Q: The target is a GNAT-family acetyltransferase from Methylomusa anaerophila, or possibly one domain of it, and the binder is a 73-residue minibinder.

Target sequence: MSTLPDCQYKNITINPGNEETACFIRRQLLEYNAGHVPPDGPFVTDPVQLALKDDDGNIVGGITATINYFRARCYIDMLWTDAKLRGQGFGTKLLQTMEQMAVAADCKIILVDTFSFQAPHFYAKRGYELYGKLDDFPGVGHSQYFYKKDLR

Starting binder: MSERDKEVLRRKMKIYEKVKKVKNPYRRIVIERIVKKLERVLEFQRQHPDINTDGVIDFLLDLLESLLERDEQ

Where do they meet?

A: The site spans a target loop and strand from Asp40 to Val48, the loop residue Tyr69, and a helical stretch from Thr97 to Ala105, followed by Asp106. The binder faces it with its second and third helices. All the structures here, and every gain, loss or tie in binding, are computed rather than measured.

Q: The starting design is the running best. In step 1, is the Arg27Lys, Leu67Ala variant predicted to bind less well?

A: Yes, far less well, with no reliable pose. On helix 2, Arg27 hydrogen-bonds to the backbone of the target's Ala104 and forms a salt bridge with Asp106; on helix 3, Leu67 rests against the target's Tyr69. Lysine may not manage both polar contacts, and alanine offers less nonpolar surface.

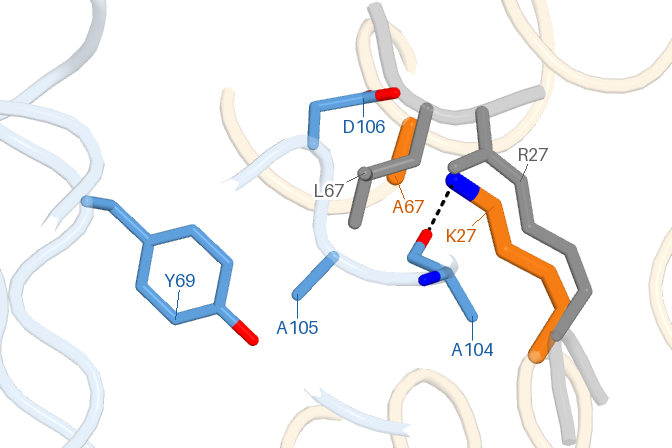
Arg27Lys and Leu67Ala near target Tyr69, Ala104 and Asp106, with old side chains gray, new ones orange and target residues blue. Each close-up shows one of several predicted models, with close polar atoms joined by dashes; the description keeps to bonds found in a majority of the models.

Q: Could Lys37Pro with Leu63Phe boost predicted affinity in step 2?

A: No, it likely reduces it sharply, and the model cannot place the binder reliably. Lys37 contacts the target's Asp46 and Thr45 backbone, while Leu63 lies against its Pro42, Val44 and Tyr69. Proline lacks lysine's hydrogen-bond donors and could distort helix 2, so this says little about Phe63 itself.

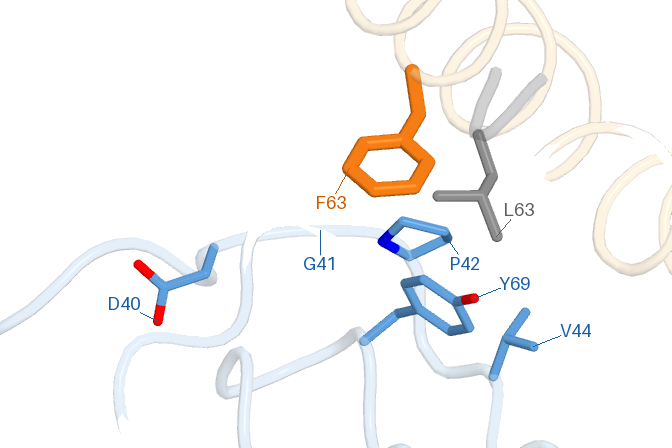
Leu63Phe beside target Gly41, Pro42, Val44 and Tyr69.

Q: For step 3, explain what Tyr26Phe and Phe59Thr do to binding.

A: They are predicted to enhance it, and both enter the running best. Tyr26 hydrogen-bonds to the target's Gln100; Phe26 gives up that bond but packs against Thr97, Gln100 and Met101, and the binder's Ile29 now reaches Met101 too. This patch may prefer a nonpolar ring. Thr59 only grazes the target's Pro42 and Phe43, which Phe59 covers, and Arg27 loses its packing on Ala104. Neither mutation can take sole credit.

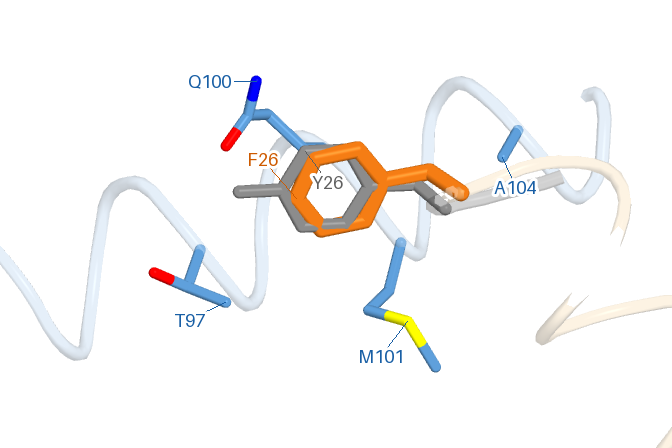
Tyr26Phe with target Thr97, Gln100, Met101 and Ala104.

Q: In step 4, if Phe26Gln and Leu63Trp were the only differences from the running best, would predicted binding remain the same?

A: No, it would fall steeply, leaving no dependable pose. Polar glutamine replaces the ring lying on the target's Met101, and tryptophan may be too bulky for leucine's place among Pro42, Val44 and Tyr69.

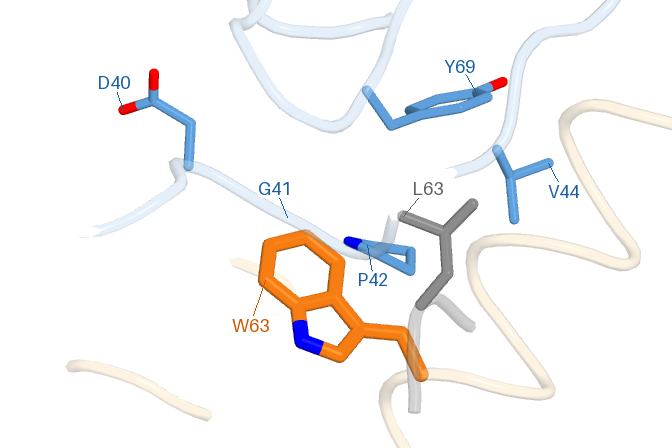
Leu63Trp near target Pro42, Val44 and Tyr69.

Q: Does the step 5 variant, with Phe26Leu, Arg27Phe, Val30Thr and Arg33Gln, bind less well in the predictions?

A: Yes, much less well, and its placement is uncertain. Replacing both arginines removes salt bridges to the target's Asp106 and Asp46. The ring at binder position 26 also goes, and threonine brings a hydroxyl to Val30's nonpolar contact with the target's Met101, Ala104 and Ala105. Any of these could contribute.

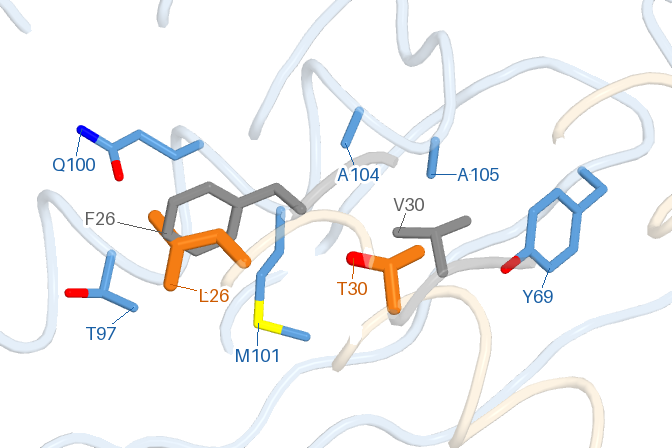
Phe26Leu and Val30Thr facing target Gln100, Met101, Ala104 and Ala105.

Q: Could Arg27Leu, Ile34Tyr, Asp62Tyr and Leu63Ile raise affinity in step 6?

A: No, a large drop is predicted, without a trustworthy pose. Leucine cannot make Arg27's polar contacts, and tyrosine may crowd Ile34's spot against the target's Asp46 and Tyr69. Isoleucine reshapes the Leu63 contact, while Asp62 has only a glancing touch on the target's Pro42 to lose.

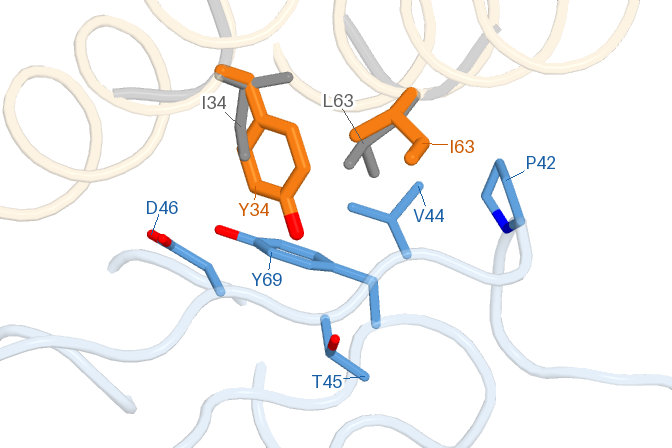
Leu63Ile and Ile34Tyr, overlaid on the earlier design's pose, with target Pro42, Val44, Asp46 and Tyr69.

Q: Explain how Ile34Lys and Asp62Tyr affect binding in step 7.

A: They are predicted to impair it severely, and no convincing complex forms. Lysine might seem a good partner for the target's Asp46, but Ile34 also packs against Tyr69, where a charge may be costly to bury. The part played by Tyr62, on the interface's edge, is unresolved.

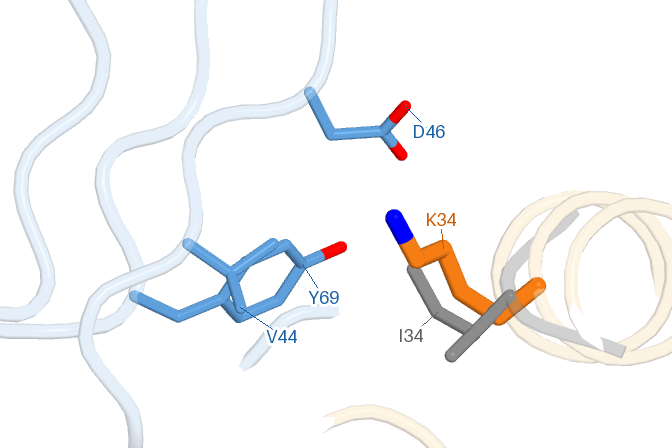
Ile34Lys beside target Val44, Asp46 and Tyr69.

Q: With only Arg33Asp and Lys37Ser in step 8, would computed binding hold steady?

A: No, it would decrease greatly, with no settled pose. In the running best, both residues form salt bridges with the target's Asp46 and hydrogen-bond to the nearby backbone. Serine is short and uncharged, and aspartate probably repels Asp46.

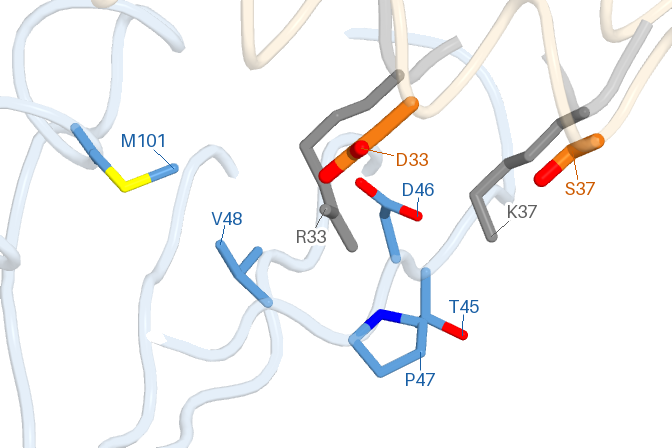
Arg33Asp and Lys37Ser along target Thr45, Asp46, Pro47 and Val48.

Q: Step 9 combines Leu60Ile, Asp62Ala, Leu63Met and Arg70Gly. Is predicted binding weaker?

A: Yes, far weaker, and the binder finds no clear position. Both leucines contact the target's Val44, and their replacements differ in shape. Glycine removes Arg70's salt bridge to the target's Asp106 and may loosen helix 3. The individual effects cannot be separated.

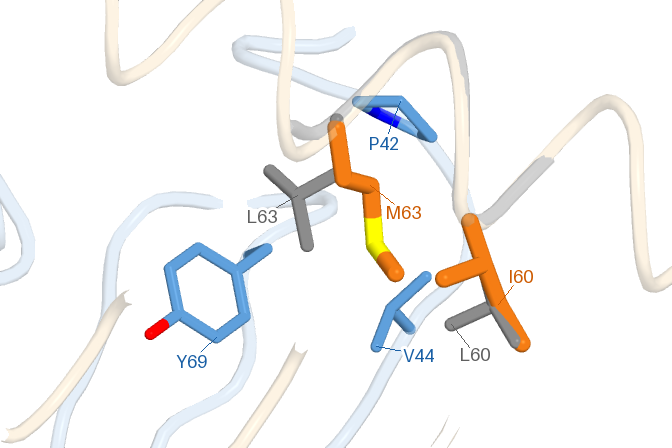
Leu63Met and Leu60Ile, superimposed on the earlier design's pose, near target Pro42, Val44 and Tyr69.

Q: Could Ile34Phe and Leu67Ile strengthen binding in step 10?

A: No, they likely weaken it greatly, and the computed pose is unreliable. Both original residues pack against the target's Tyr69. The replacements are still hydrophobic, which suggests that shape matters here: the ring may be too large, or isoleucine's branch awkwardly placed.

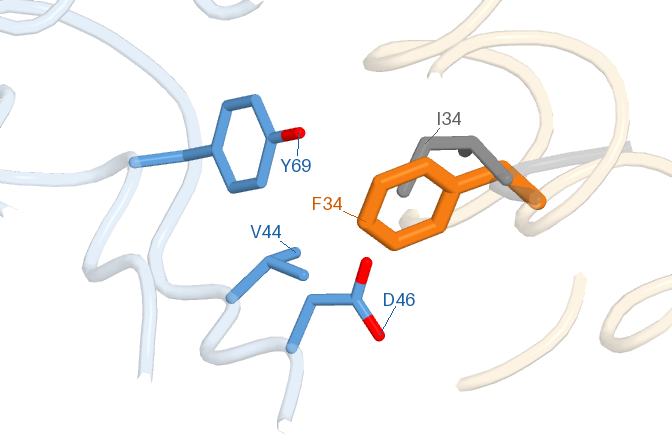
Ile34Phe next to target Val44, Asp46 and Tyr69.

Q: What do Leu63Val and Arg70Ser do to binding in step 11?

A: They impair it heavily in the predictions. The shorter Val63 keeps the target's Tyr69 but loses Pro42 and Val44, and Ser70 merely brushes Asp106, with no salt bridge. A new contact between the binder's Leu67 and the target's Ala105 apparently cannot compensate.

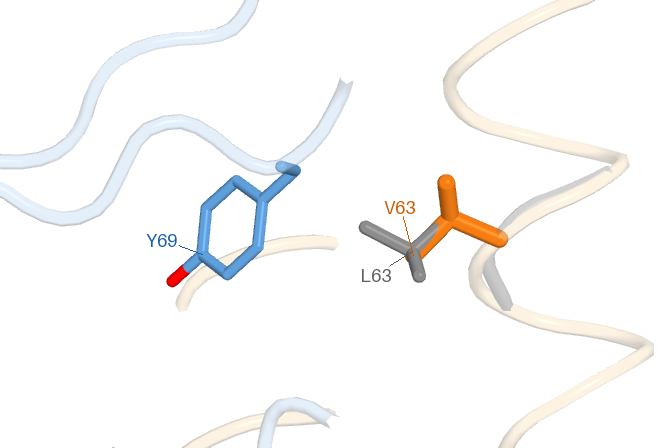
Leu63Val with target Tyr69, the old binder overlaid on the new pose.

Q: If step 12 changed only Lys37Leu and Asp62Ser, would predicted binding stay the same?

A: No, it would decrease. Lys37's salt bridge to the target's Asp46 and hydrogen bond to Thr45 disappear, and Leu37 makes no lasting contact in exchange. Ser62 loses only a faint touch on the target's Pro42, so position 37 is the likelier cause.

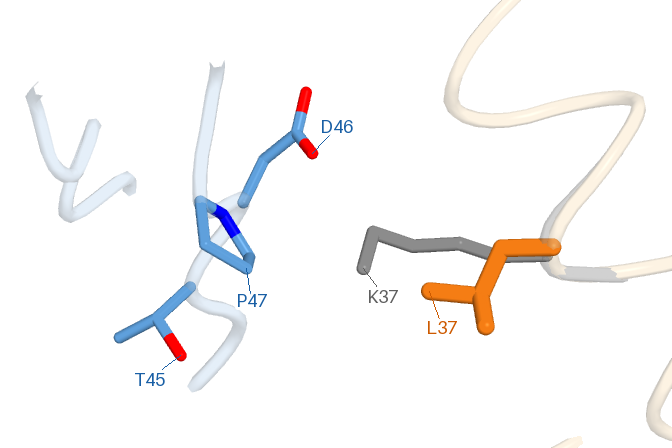
Lys37Leu near target Thr45, Asp46 and Pro47.

Q: In step 13, is the Leu60Phe, Asp62Phe variant expected to bind less well?

A: No, about as well, so the running best stands. Phe60 takes over leucine's contact with the target's Val44, Phe62 settles against Pro42, and the binder's Arg27 regains its packing on Ala104. These helix 3 positions seem to have room for rings, with no clear benefit.

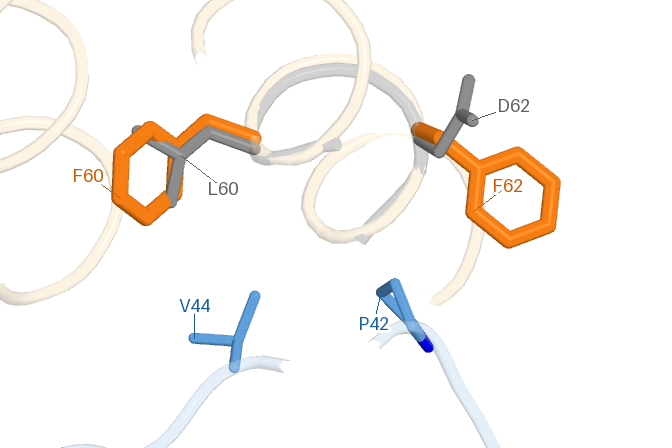
Leu60Phe and Asp62Phe against target Pro42 and Val44.

Q: Could Ile29Leu, Arg33Trp, Lys37Phe and Leu67Phe improve affinity in step 14?

A: No, it likely drops a long way, and no credible pose emerges. Large rings replace both salt-bridge partners of the target's Asp46, plausibly leaving its charge covered but unpaired. The other mutations alter residues that touch the target's Met101 and Tyr69.

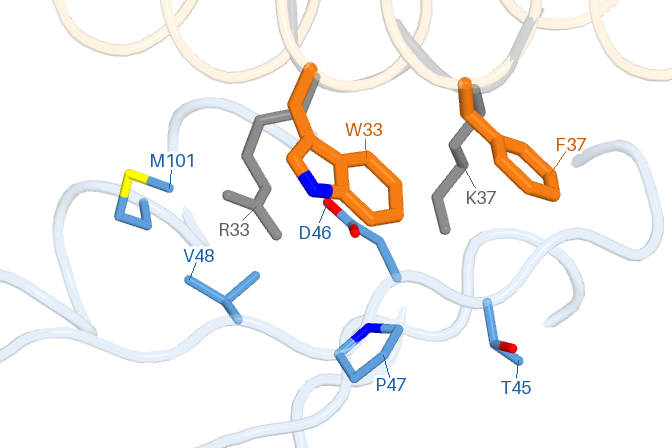
Arg33Trp and Lys37Phe, laid over the earlier design's pose, with target Thr45, Asp46, Pro47 and Val48.

Q: Explain the effect of Gly55Glu and Thr59Ser in step 15.

A: They enhance predicted binding, and both join the running best. The contacts do not explain why: neither residue at position 55 steadily touches the target, and Ser59, like threonine, only skims its Pro42 and Val44. Replacing glycine might stabilize helix 3.

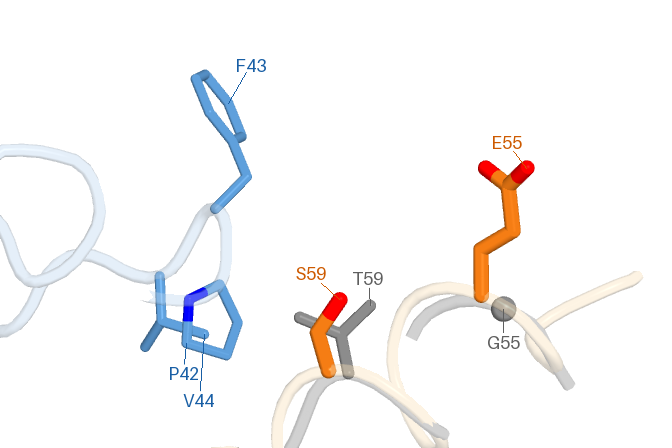
Thr59Ser and Gly55Glu with target Pro42, Phe43 and Val44.

Q: With Ile34Leu, Lys37Ile, Gln47Lys and Leu63Phe in step 16, would predicted binding be unchanged?

A: No, it would increase, and all four carry forward. Ile37 trades lysine's polar bonds for packing on the target's Val44 and Asp46, which Leu37 does not achieve in step 12. Phe63 keeps the target's Pro42 and Tyr69 and reaches Gly41 in place of Val44. Leu34 retains only Tyr69, and Lys47 makes no steady contact.

Elsewhere, the binder's Ser59 and Leu60 now pack on Pro42 and Arg27 on Ala104, while Val30 leaves Met101, Arg33 leaves Val48 and Leu67 leaves Tyr69. The gain belongs to the combination, though it suggests that proline is the main trouble in step 2.

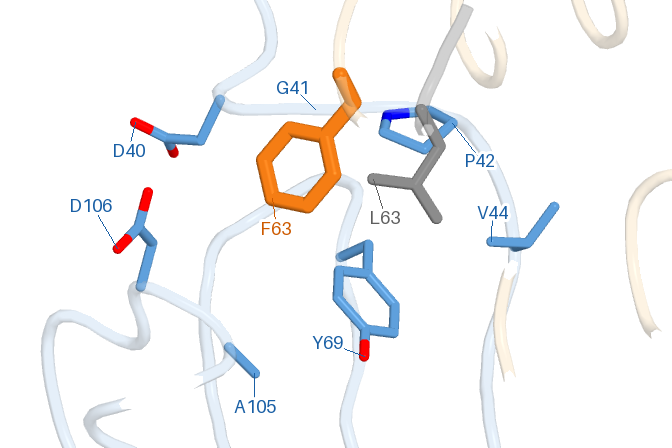
Leu63Phe among target Gly41, Pro42, Val44 and Tyr69.

Q: Does the step 17 variant, Arg4Phe with Arg70Lys, lose predicted affinity?

A: No, it is about level, and the running best stays. Lys70 preserves the salt bridge with the target's Asp106, so either positive side chain seems to serve. Position 4, on helix 1, has no steady target contact before or after.

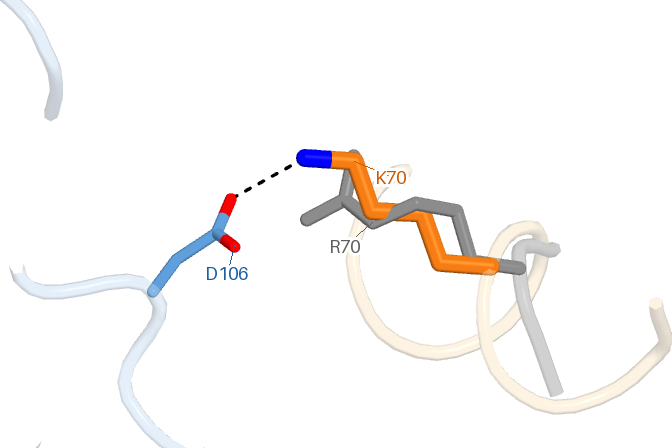
Arg70Lys beside target Asp106.

Q: Could Phe26His and Arg33Met boost binding in step 18?

A: No, the predictions show a large loss. His26 hydrogen-bonds to the target's Gln100 and keeps Met101, but loses Thr97. Met33 touches the target's Val48 but gives up the salt bridge to Asp46 and the hydrogen bond to Pro47's backbone. With Lys37 already replaced, Asp46 has no salt-bridge partner on the binder, which may be costly.

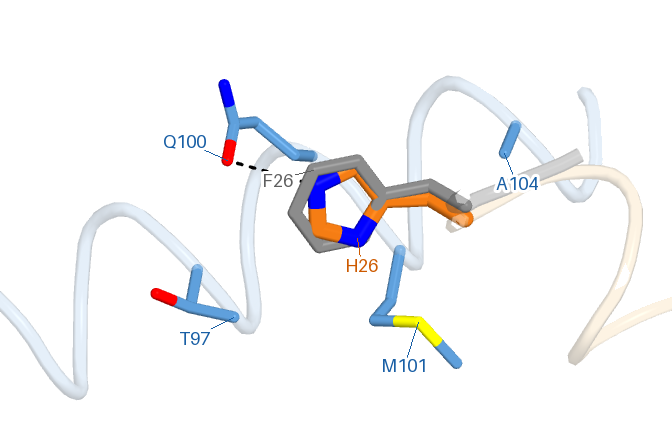
Phe26His with target Thr97, Gln100, Met101 and Ala104.

Q: For step 19, explain what Arg27Met, Val30Met, Ser59Met and Phe63His do to binding.

A: They are predicted to impair it greatly, despite added packing. Met30 gains the target's Met101, although the binder's Ile29 loses it, and Met59 extends to the target's Pro39 and Gly41. But Met27 makes neither of arginine's polar bonds to Ala104 and Asp106, and the more polar His63 loses Gly41. Those losses probably outweigh the gains.

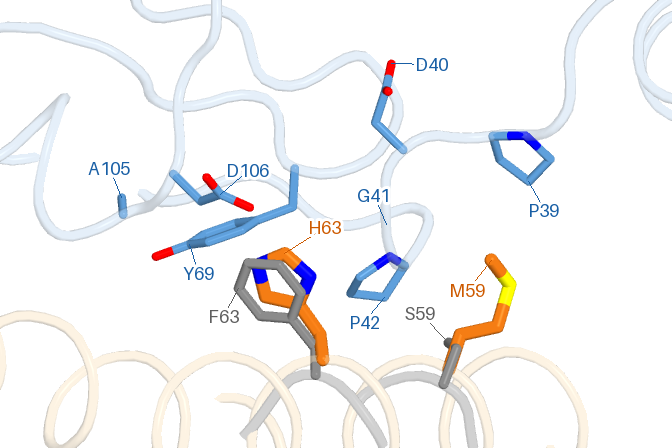
Phe63His and Ser59Met near target Pro39, Gly41, Pro42 and Tyr69.

Q: Which design is best overall?

A: The one from step 16, which has a confidently modelled interface and is predicted to bind far better than the start. It carries Tyr26Phe, Ile34Leu, Lys37Ile, Gln47Lys, Gly55Glu, Phe59Ser and Leu63Phe.

Its sequence: MSERDKEVLRRKMKIYEKVKKVKNPFRRIVIERLVKILERVLEFQRKHPDINTDEVIDSLLDFLESLLERDEQ

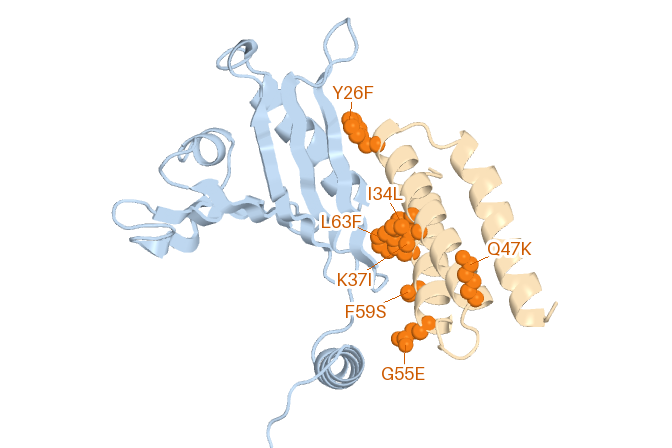
The whole final complex, with the target pale blue, the binder pale orange and side chains that differ from the start as orange spheres.

Q: What does this target want from a binder?

A: The predictions favor positive partners for two target aspartates: Arg33 for Asp46, and Arg27 plus arginine or lysine at binder position 70 for Asp106. Arg27 and Arg33 also hydrogen-bond to the target's backbone.

Around these, they favor well-fitted nonpolar side chains. The binder's Phe26, Ile29 and Val30 cover the target helix from Thr97 to Ala105. Its Leu34, Ile37, Leu60 and Phe63 cover the target's Pro42, Val44 and Tyr69. A small serine suffices at binder position 59, and positions 60 and 62 tolerate phenylalanine.

They disfavor replacing Arg27 or Arg33, removing the charge at 70, glutamine or histidine at 26, a ring or charge at 34, proline at 37, and valine, histidine or tryptophan at 63. Every step changes several residues, so these preferences are inferred from combinations.